# Mutations in a minibinder modelled against an S24 family peptidase

The target was an S24 family peptidase from Sulfuriflexus.

Target sequence: MSGGCTSDVTEPFALQALGDSMEPEFEDGAIIIVDQAAPCGNGSYVVLDYQGETHFRQYVEEDGKKYMRPLNTAYETVELAEPFSVRGVVIQKYFKRKRTHYDWTTKEIAVARVTS

Starting binder sequence: GAQKISKEGLLDLYEENRDDPEFVRRIYITFYLQKNGESLSEMLSSSFYKGESPEEFYEKAKKEFEEELKKRQ

Modelled complex:
Amino acid sequence: MSGGCTSDVTEPFALQALGDSMEPEFEDGAIIIVDQAAPCGNGSYVVLDYQGETHFRQYVEEDGKKYMRPLNTAYETVELAEPFSVRGVVIQKYFKRKRTHYDWTTKEIAVARVTS
Amino acid sequence: GAQKISKEGLLDLYEENRDDPEFVRRIYITFYLQKNGESLSEMLSSSFYKGESPEEFYEKAKKEFEEELKKRQ
């Protein structure tokens, strides 16, 4: 799969969520733990490079197409029609001393359809 | 979006989570990676694990973070 969810060797590391594009799940200022070796699937929250820019989005596969989707519906979903690179999968959130874990091996996160 | 965590932010996270070795390891790694890149894209593209064993990488990251921590004390 060109531009898919693969990585050679890494350690998980932390980034900080900026703005409200991934609300309500990721509040502004939340700490996200990103793992480049974690499996990426439909519904994964990812740090992704597309057309020279790095994004924090939900990765979505629907009807043979791939998308990067902000969780905040005020922002637009973008089809990944050109080459892209998933730089890492969010495996944990830390916000106000609370930890949330994301386990993509079971694909338990509900994924809403991209189109109405 | 996502952005790098400030140096002070990383030090605060360390203090809040000192009793969680796995989380602390992530803080060490994050601090080290941020010194290798000015932007998020550069950080993600930098020489991560190139030419180093995982243990060498971790030990270097820990040492550099602990030096910054000493400046607070």
């Amino acid at each position: 799969m060109s531009g898919g969810c693969t990585s050679d060797v890494t350690e998980p590391f932390a980034l900080q969520a900026l703005g409200d594009s991934m609300e309500p799940e990721f509040e502004d200022g939340a700490i996200i733990i990103v793992d480049q070796a974690a499996p990426c699937g439909n519904g994964s929250y990812v740090v992704l490079d597309y057309q020279g820019e790095t994004h924090f989005r939900q990765y979505v596969e629907e009807d043979g197409k791939k998308y990067m989707r902000p969780l905040n519906t005020a922002y637009e979903t973008v089809e990944l029609a050109e080459p892209f690179s998933v730089r890492g999968v969010v495996i944990q959130k830390y916000f106000k001393r609370k930890r949330t874990h994301y386990d993509w091996t079971t694909k338990e996160i509900a994924v809403a359809r991209v189109t109405s | 979006g996502a952005q790098k965590i400030s140096k002070e932010g990383l030090l605060d996270l360390y203090e809040e989570n000192r009793d969680d070795p796995e989380f602390v390891r992530r803080i060490y790694i994050t601090f080290y990676l941020q010194k290798n890149g000015e932007s998020l894209s550069e950080m993600l593209s930098s020489s991560f694990y190139k030419g180093e064993s995982p243990e060498e990488f971790y030990e270097k990251a820990k040492k550099e973070f602990e030096e910054e921590l000493k400046k607070r004390q």

Every structure and binding outcome described here came from computation, not from experimental measurement.

## 1. p.Ile5Val/p.Phe23Leu

The starting binder was the first template, the running best against which each variant was compared. Its loop residue Ile5 rested against target Ala14, Leu15, Gln16 and Ile31, while Phe23 in helix 2 met target Ile33 and Tyr94. Predicted affinity was essentially unchanged, and the template was kept. Val5 retained the isoleucine's partners, and Leu23 kept only Tyr94. Binder Glu16 and Asn17 lost their hydrogen bonds to target Tyr94, but new bonds from binder Glu22 to target Gln92 and Arg99 may have compensated.

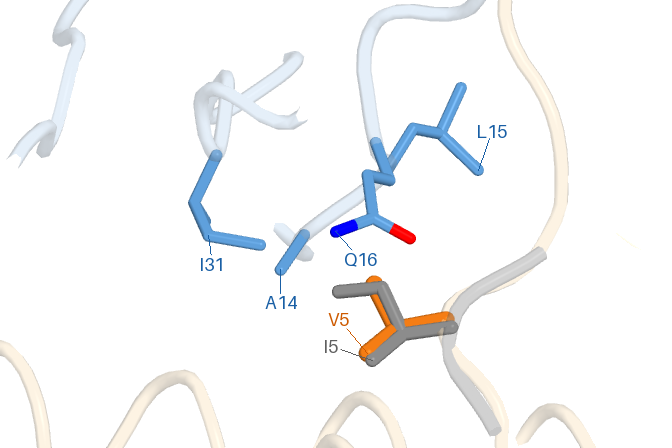
Binder p.Ile5Val beside target Ala14, Leu15, Gln16 and Ile31, with the old side chain gray, the new one orange and target residues blue. Each close-up shows one of several predicted models, with close polar atoms joined by dashes; only those that persist from model to model count as bonds in the text.

## 2. p.Leu33Glu/p.Tyr49Val

Binder Leu33 in helix 2 touched target Phe13, and Tyr49, in a loop, lay along target Val9, Thr10 and Glu11, hydrogen bonding to the last. The variant was a poorer predicted binder and was dropped. Glu33 found no stable partner, and Val49 only grazed Val9. A carboxylate is a poor match for a phenyl ring, and valine lacks tyrosine's reach and hydroxyl, so either mutation could have been responsible.

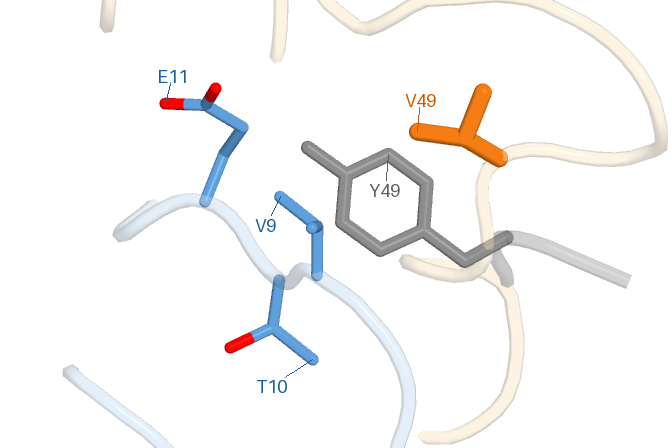
Binder p.Tyr49Val with target Val9, Thr10 and Glu11.

## 3. p.Gly9Leu/p.Arg26Tyr

Binder Gly9 in helix 1 had no lasting target contact, whereas Arg26 in helix 2 leaned on target Pro12 and Ile33. Computed binding went up, and this variant became the template. Leu9 brushed target Gln16 and Ile31, and Tyr26 kept the arginine's partners. An aromatic ring may suit that nonpolar patch better than a charged side chain, and leucine favors a helix more than glycine does, but the two effects were not separated.

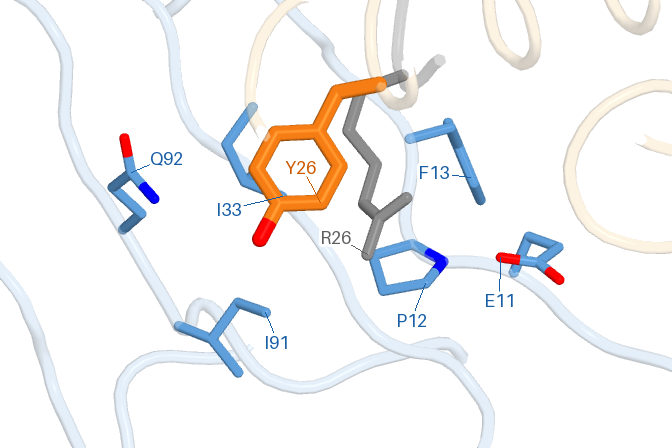
Binder p.Arg26Tyr among target residues including Pro12, Ile33 and Gln92.

## 4. p.Phe48Tyr/p.Pro54Ser

In the new template, binder loop residue Phe48 contacted target Asp8 and Thr10, and Pro54 in helix 4 contacted target Val9. The variant ranked level with the template and was not adopted. Tyr48 preserved the ring's contacts, Ser54 hydrogen bonded to target Glu11, and binder Tyr49 gained a backbone bond to target Val9. Polar contacts apparently replaced the proline's packing without net benefit.

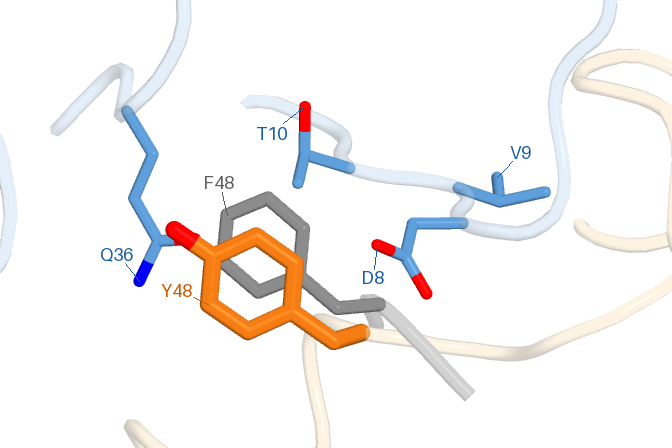
Binder p.Phe48Tyr near target Asp8, Val9, Thr10 and Gln36.

## 5. p.Ala2Phe/p.Met43Ile

Ala2, on the binder's N-terminal strand, touched target Leu15, and Met43 in helix 3 spanned target Phe13 and Leu15. Computed binding held steady, so the template stayed. Phe2 extended from Leu15 to target Val47, Thr54 and Phe56, but Ile43 and binder Leu40 no longer reached Leu15. Nonpolar packing gained in one place may have been offset in another.

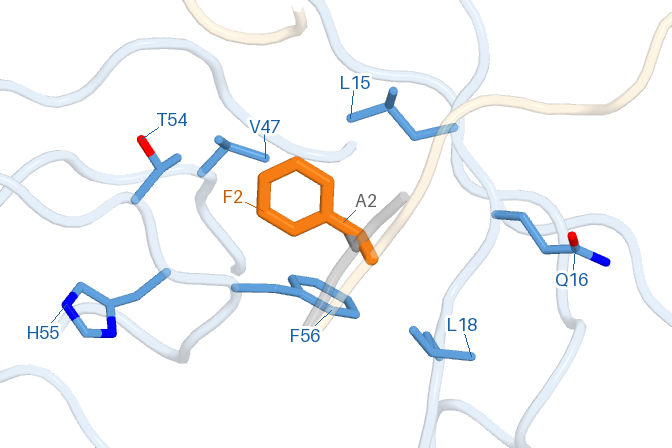
Binder p.Ala2Phe with target Leu15, Val47, Thr54 and Phe56.

## 6. p.Ala2Val/p.Gln3Asn

Next to the contact between binder Ala2 and target Leu15, binder Gln3 bonded to target Gln16 through both backbone and side chain and lay against target Leu18. Predicted affinity barely moved, and neither mutation was kept. Val2 added target Phe56, while the shorter Asn3 lost the side-chain bond but retained the rest. The backbone pairing between the strands probably mattered more than these side chains.

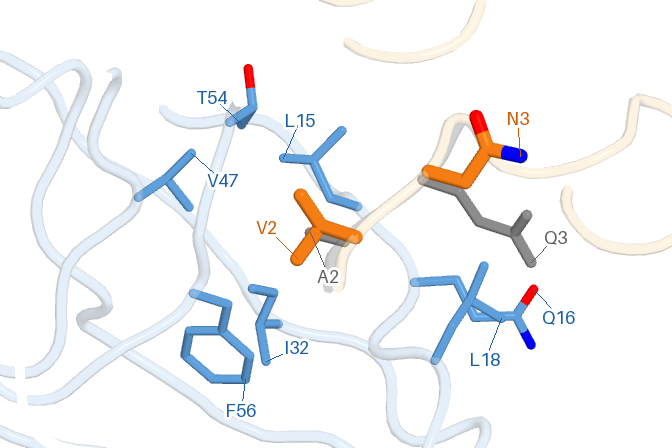
Binder p.Ala2Val/p.Gln3Asn alongside target Leu15, Gln16, Leu18 and Phe56.

## 7. p.Phe23Ala/p.Ile29Leu

Both mutations lay in binder helix 2, where Phe23 covered target Ile33 and Tyr94 and Ile29 touched target Glu11. Predicted affinity fell, and the template was retained. Leu29 still met Glu11, but Ala23 made no persistent contact, and binder Asn17 lost its hydrogen bond to target Arg99. Since leucine at position 23 had been tolerated in variant 1, the loss of nonpolar bulk there was the likelier cause.

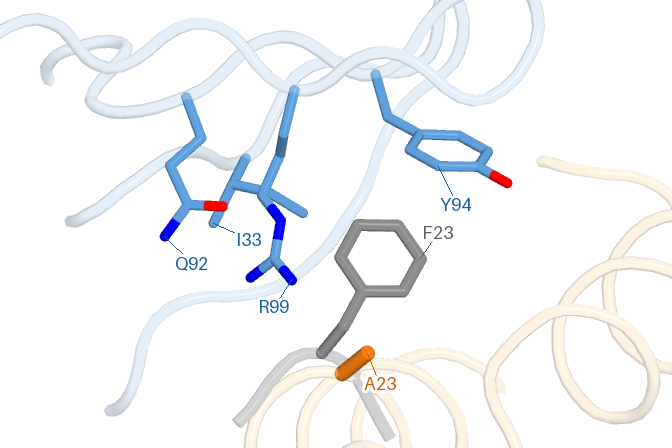
Binder p.Phe23Ala opposite target Ile33, Gln92, Tyr94 and Arg99.

## 8. p.Ile29Val/p.Met43Ile

This variant altered binder Ile29, which abutted target Glu11, and Met43, which bridged target Phe13 and Leu15. It ranked alongside the template without replacing it. Val29 kept Glu11, Ile43 kept only Phe13, and binder Phe48 picked up target Glu11 and Phe13. Both positions seemed to accept a shorter, branched nonpolar side chain.

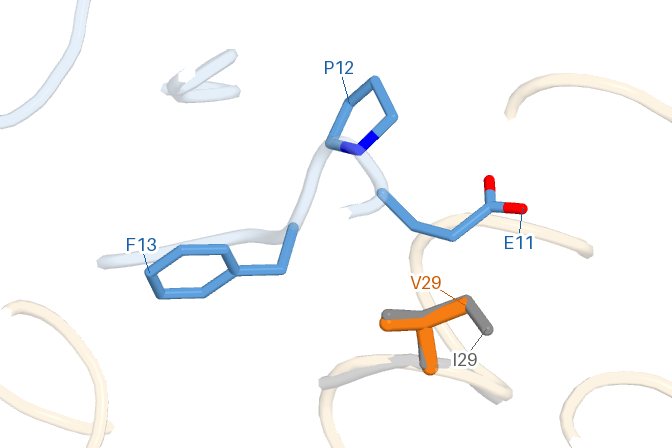
Binder p.Ile29Val next to target Glu11, Pro12 and Phe13.

## 9. p.Gln3Arg/p.Phe48Lys

Binder Gln3 engaged target Gln16 and Leu18, and Phe48 sat on target Asp8 and Thr10. There was no appreciable shift in computed binding, and the template stood. Arg3 reproduced the glutamine's interactions, whereas Lys48 formed nothing stable, even with acidic Asp8. The ring at position 48 therefore appeared dispensable.

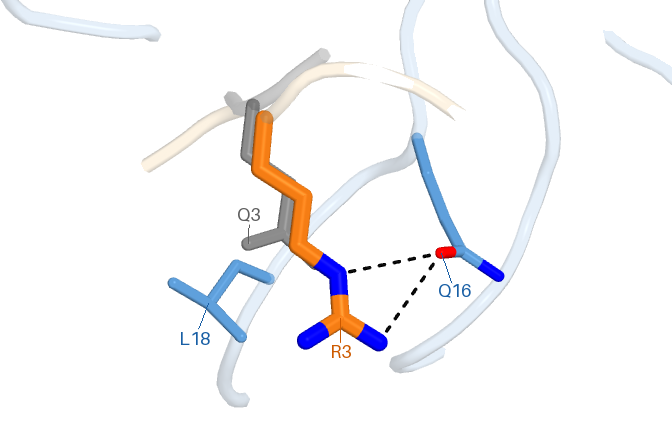
Binder p.Gln3Arg with target Gln16 and Leu18.

## 10. p.Gln34Leu/p.Phe57Met

Binder Gln34 in helix 2 only skimmed target Ala14, and Phe57 in helix 4 touched target Glu11. The variant was neither a better nor a poorer predicted binder and was set aside. Both new side chains lacked regular target partners, suggesting peripheral positions. Binder Ile5 also lost its packing on target Ala14, Leu15 and Gln16, and the contacts did not explain why this carried no evident cost.

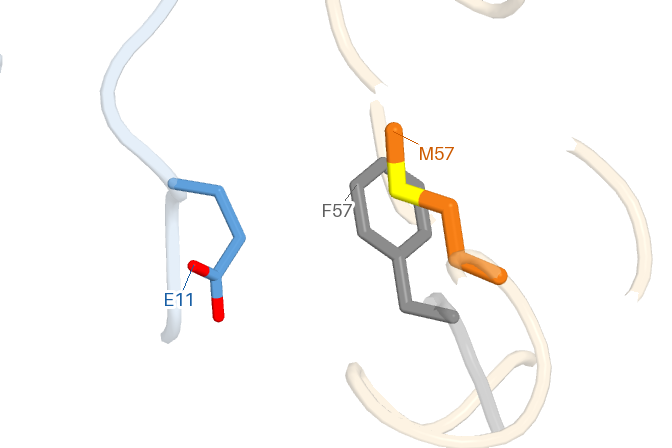
Binder p.Phe57Met near target Glu11.

## 11. p.Ser45Arg/p.Phe48His

Ser45 in binder helix 3 hydrogen bonded to target Arg87, and binder Phe48 contacted target Asp8 and Thr10. Predicted affinity remained about the same, leaving the template in place. Arg45 made only glancing contact with target Gln36 and Arg87, and His48 had no steady partner. New contacts from binder Leu44 to target Val47 and from binder Tyr49 to target Glu11 may have balanced these losses.

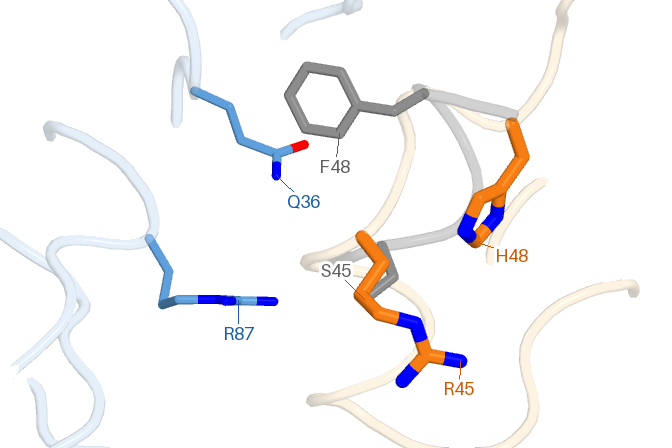
Binder p.Ser45Arg/p.Phe48His near target Gln36 and Arg87, with the template overlaid on the variant's pose.

## 12. p.Ile5Ser/p.Met43Phe

Binder Ile5 nestled among target Ala14, Leu15, Gln16 and Ile31, while Met43 met target Phe13 and Leu15. Computed binding went down sharply, and the variant was discarded. The binder adopted a different pose, in which neither new residue held on to the target. Small, polar serine may have removed a nonpolar anchor, or the rigid phenylalanine may not have fitted where methionine did.

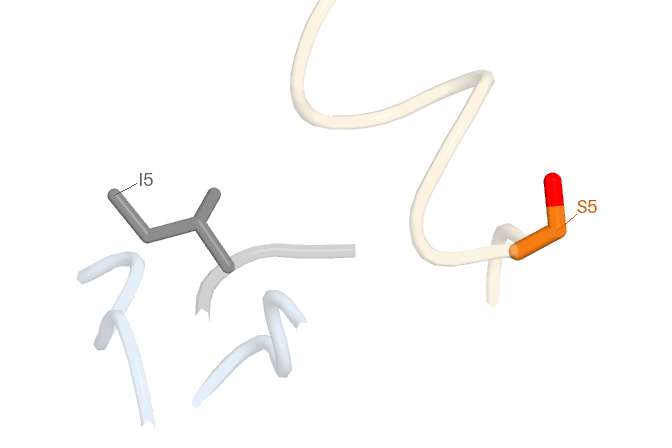
Binder p.Ile5Ser, with the template overlaid on the variant's pose.

## 13. p.Ile5Trp/p.Arg25His

Here binder Ile5, in its site between target Ala14, Leu15, Gln16 and Ile31, was mutated along with Arg25 of helix 2, which formed a salt bridge with target Glu11. The result was a far poorer predicted binder, and it was not carried forward. Trp5 kept the same neighbors and hydrogen bonded to the Ala14 backbone, but His25 scarcely reached Glu11. Binder Leu13 and Glu16 also lost target Tyr94. The bulky indole may have displaced helix 1, although the missing salt bridge could have contributed as well.

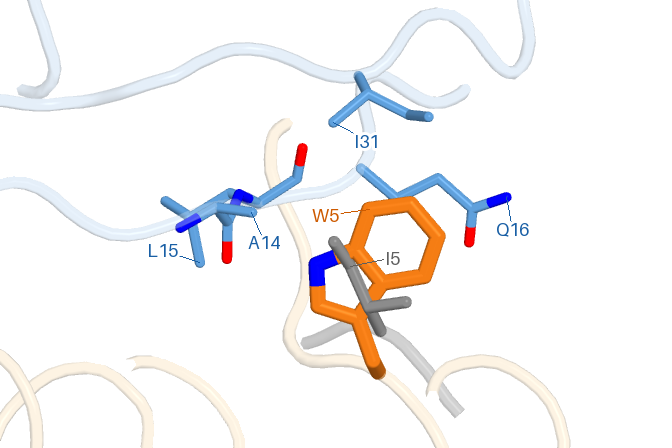
Binder p.Ile5Trp among target Ala14, Leu15, Gln16 and Ile31.

## 14. p.Leu9Glu/p.Ser47Lys

Binder Leu9 lightly touched target Gln16 and Ile31, and loop residue Ser47 hydrogen bonded to target Gln36. The ranking was much the same, so the template was unchanged. Glu9 formed a hydrogen bond to Gln16, while Lys47 lost the bond to Gln36, a plausibly even exchange. Position 9 did not seem to need a nonpolar side chain.

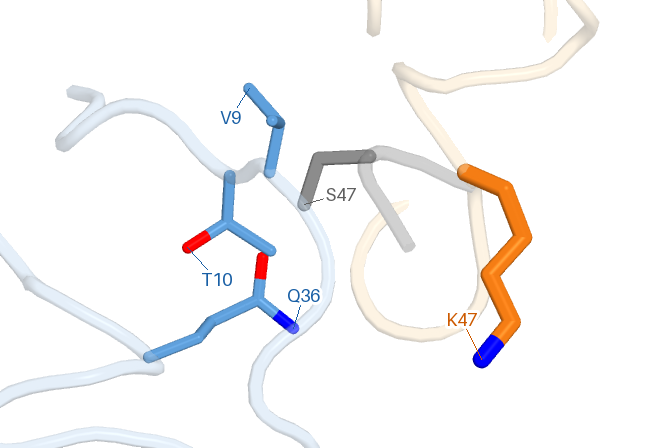
Binder p.Ser47Lys near target Val9, Thr10 and Gln36.

## 15. p.Ile29Val/p.Ser45Asp

Binder Ile29 rested on target Glu11, and Ser45 hydrogen bonded to target Arg87. Predicted affinity rose, making this variant the new template. Asp45 formed a salt bridge with Arg87, while Val29 made only slight contact with target Glu11, Pro12 and Phe13. The binder loop also gained backbone bonds, from Ser47 to target Thr10 and Gln36 and from Tyr49 to target Asp8. Because Val29 had brought no gain in variant 8, the charge pairing was the more probable source, though it was never tested alone.

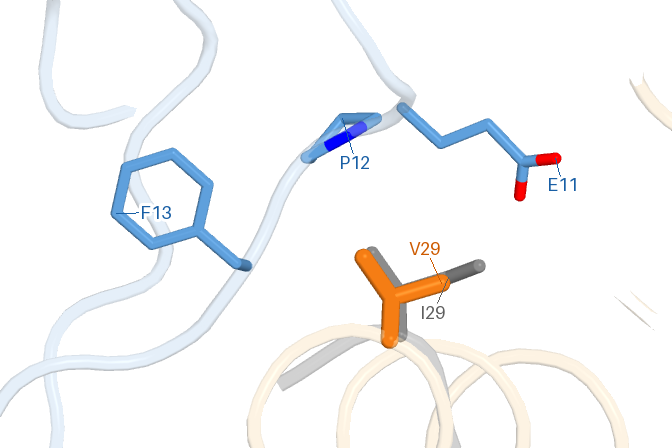
Binder p.Ile29Val facing target Glu11, Pro12 and Phe13.

## 16. p.Ala2Phe/p.Leu13Phe

Binder Ala2 touched target Leu15, and Leu13 in helix 1 lay against target Ile31 and Tyr94. The variant ranked lower than the template and was rejected. Phe2 again reached target Val47, Thr54 and Phe56, and the new ring at position 13 kept the leucine's partners. However, binder Ser47 lost its backbone bonds, and binder Leu40 lost target Thr54. Phe2 had been tolerated in variant 5, so crowding at position 13 was possible, but the template and accompanying mutation differed.

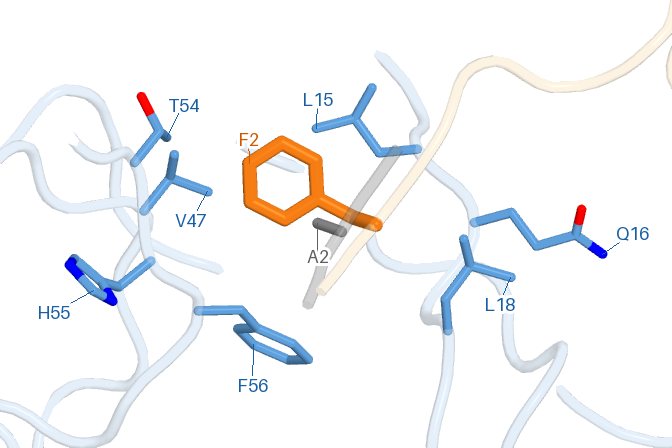
Binder p.Ala2Phe beside target Leu15, Val47, Thr54 and Phe56.

## 17. p.Ile5Leu/p.Phe48His

Binder Ile5 contacted target Ala14, Leu15, Gln16 and Ile31, and Phe48 now lay on target Asp8 and Val9. Computed binding was effectively unaltered, and the template was retained. Leu5 kept the isoleucine's partners, consistent with a site suited to medium aliphatic side chains. His48 bonded to the backbone of target Val9 and Glu11 and touched target Thr10 and Phe13, without evident gain.

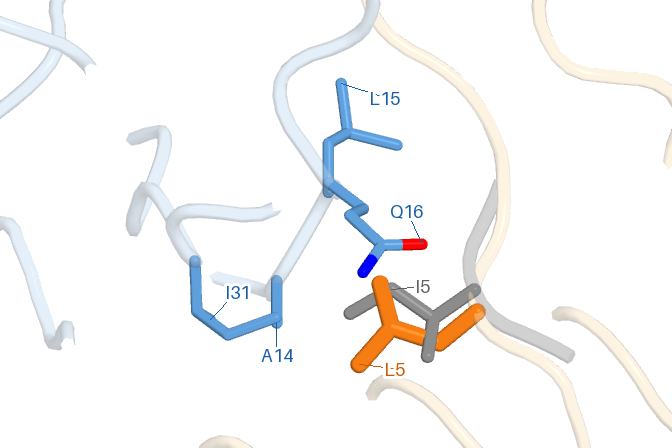
Binder p.Ile5Leu with target Ala14, Leu15, Gln16 and Ile31.

## Final design and target preferences

The best design was variant 15, which carried p.Gly9Leu/p.Arg26Tyr/p.Ile29Val/p.Ser45Asp. It was a better predicted binder than the starting design, with a confidently modelled interface.

Final binder sequence: GAQKISKELLLDLYEENRDDPEFVRYIYVTFYLQKNGESLSEMLDSSFYKGESPEEFYEKAKKEFEEELKKRQ

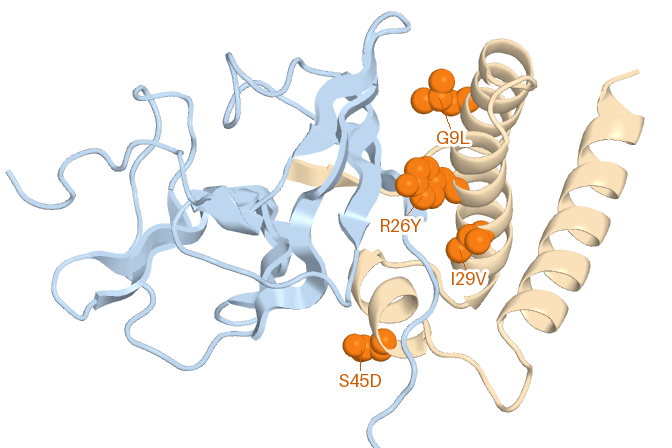
The final complex, with the target pale blue, the binder pale orange and side chains that differ from the start as orange spheres.

The predictions favored a binder that paired its N-terminal backbone with target Gln16 and Leu18 and covered the nonpolar faces of the target's strands. That cover came from a medium aliphatic residue at binder position 5 against target Ala14, Leu15 and Ile31, from binder Leu13 and a sizable nonpolar residue at 23 against target Tyr94, and from binder Leu33, Met43 and Leu44 against target Phe13. Around it, the favored design placed Tyr26 on target Pro12 and Ile33, Tyr49 along the target loop from Asp8 to Glu11, and complementary charges, with Arg25 opposite target Glu11 and Asp20 and Asp45 opposite target Arg99 and Arg87. Binder positions 2, 3, 9 and 48 accepted varied side chains.

Because mutations came in pairs, the warnings were provisional. The predictions argued against serine or tryptophan at binder position 5, phenylalanine at 13 or 43, alanine at 23, histidine at 25, glutamate at 33 and valine at 49.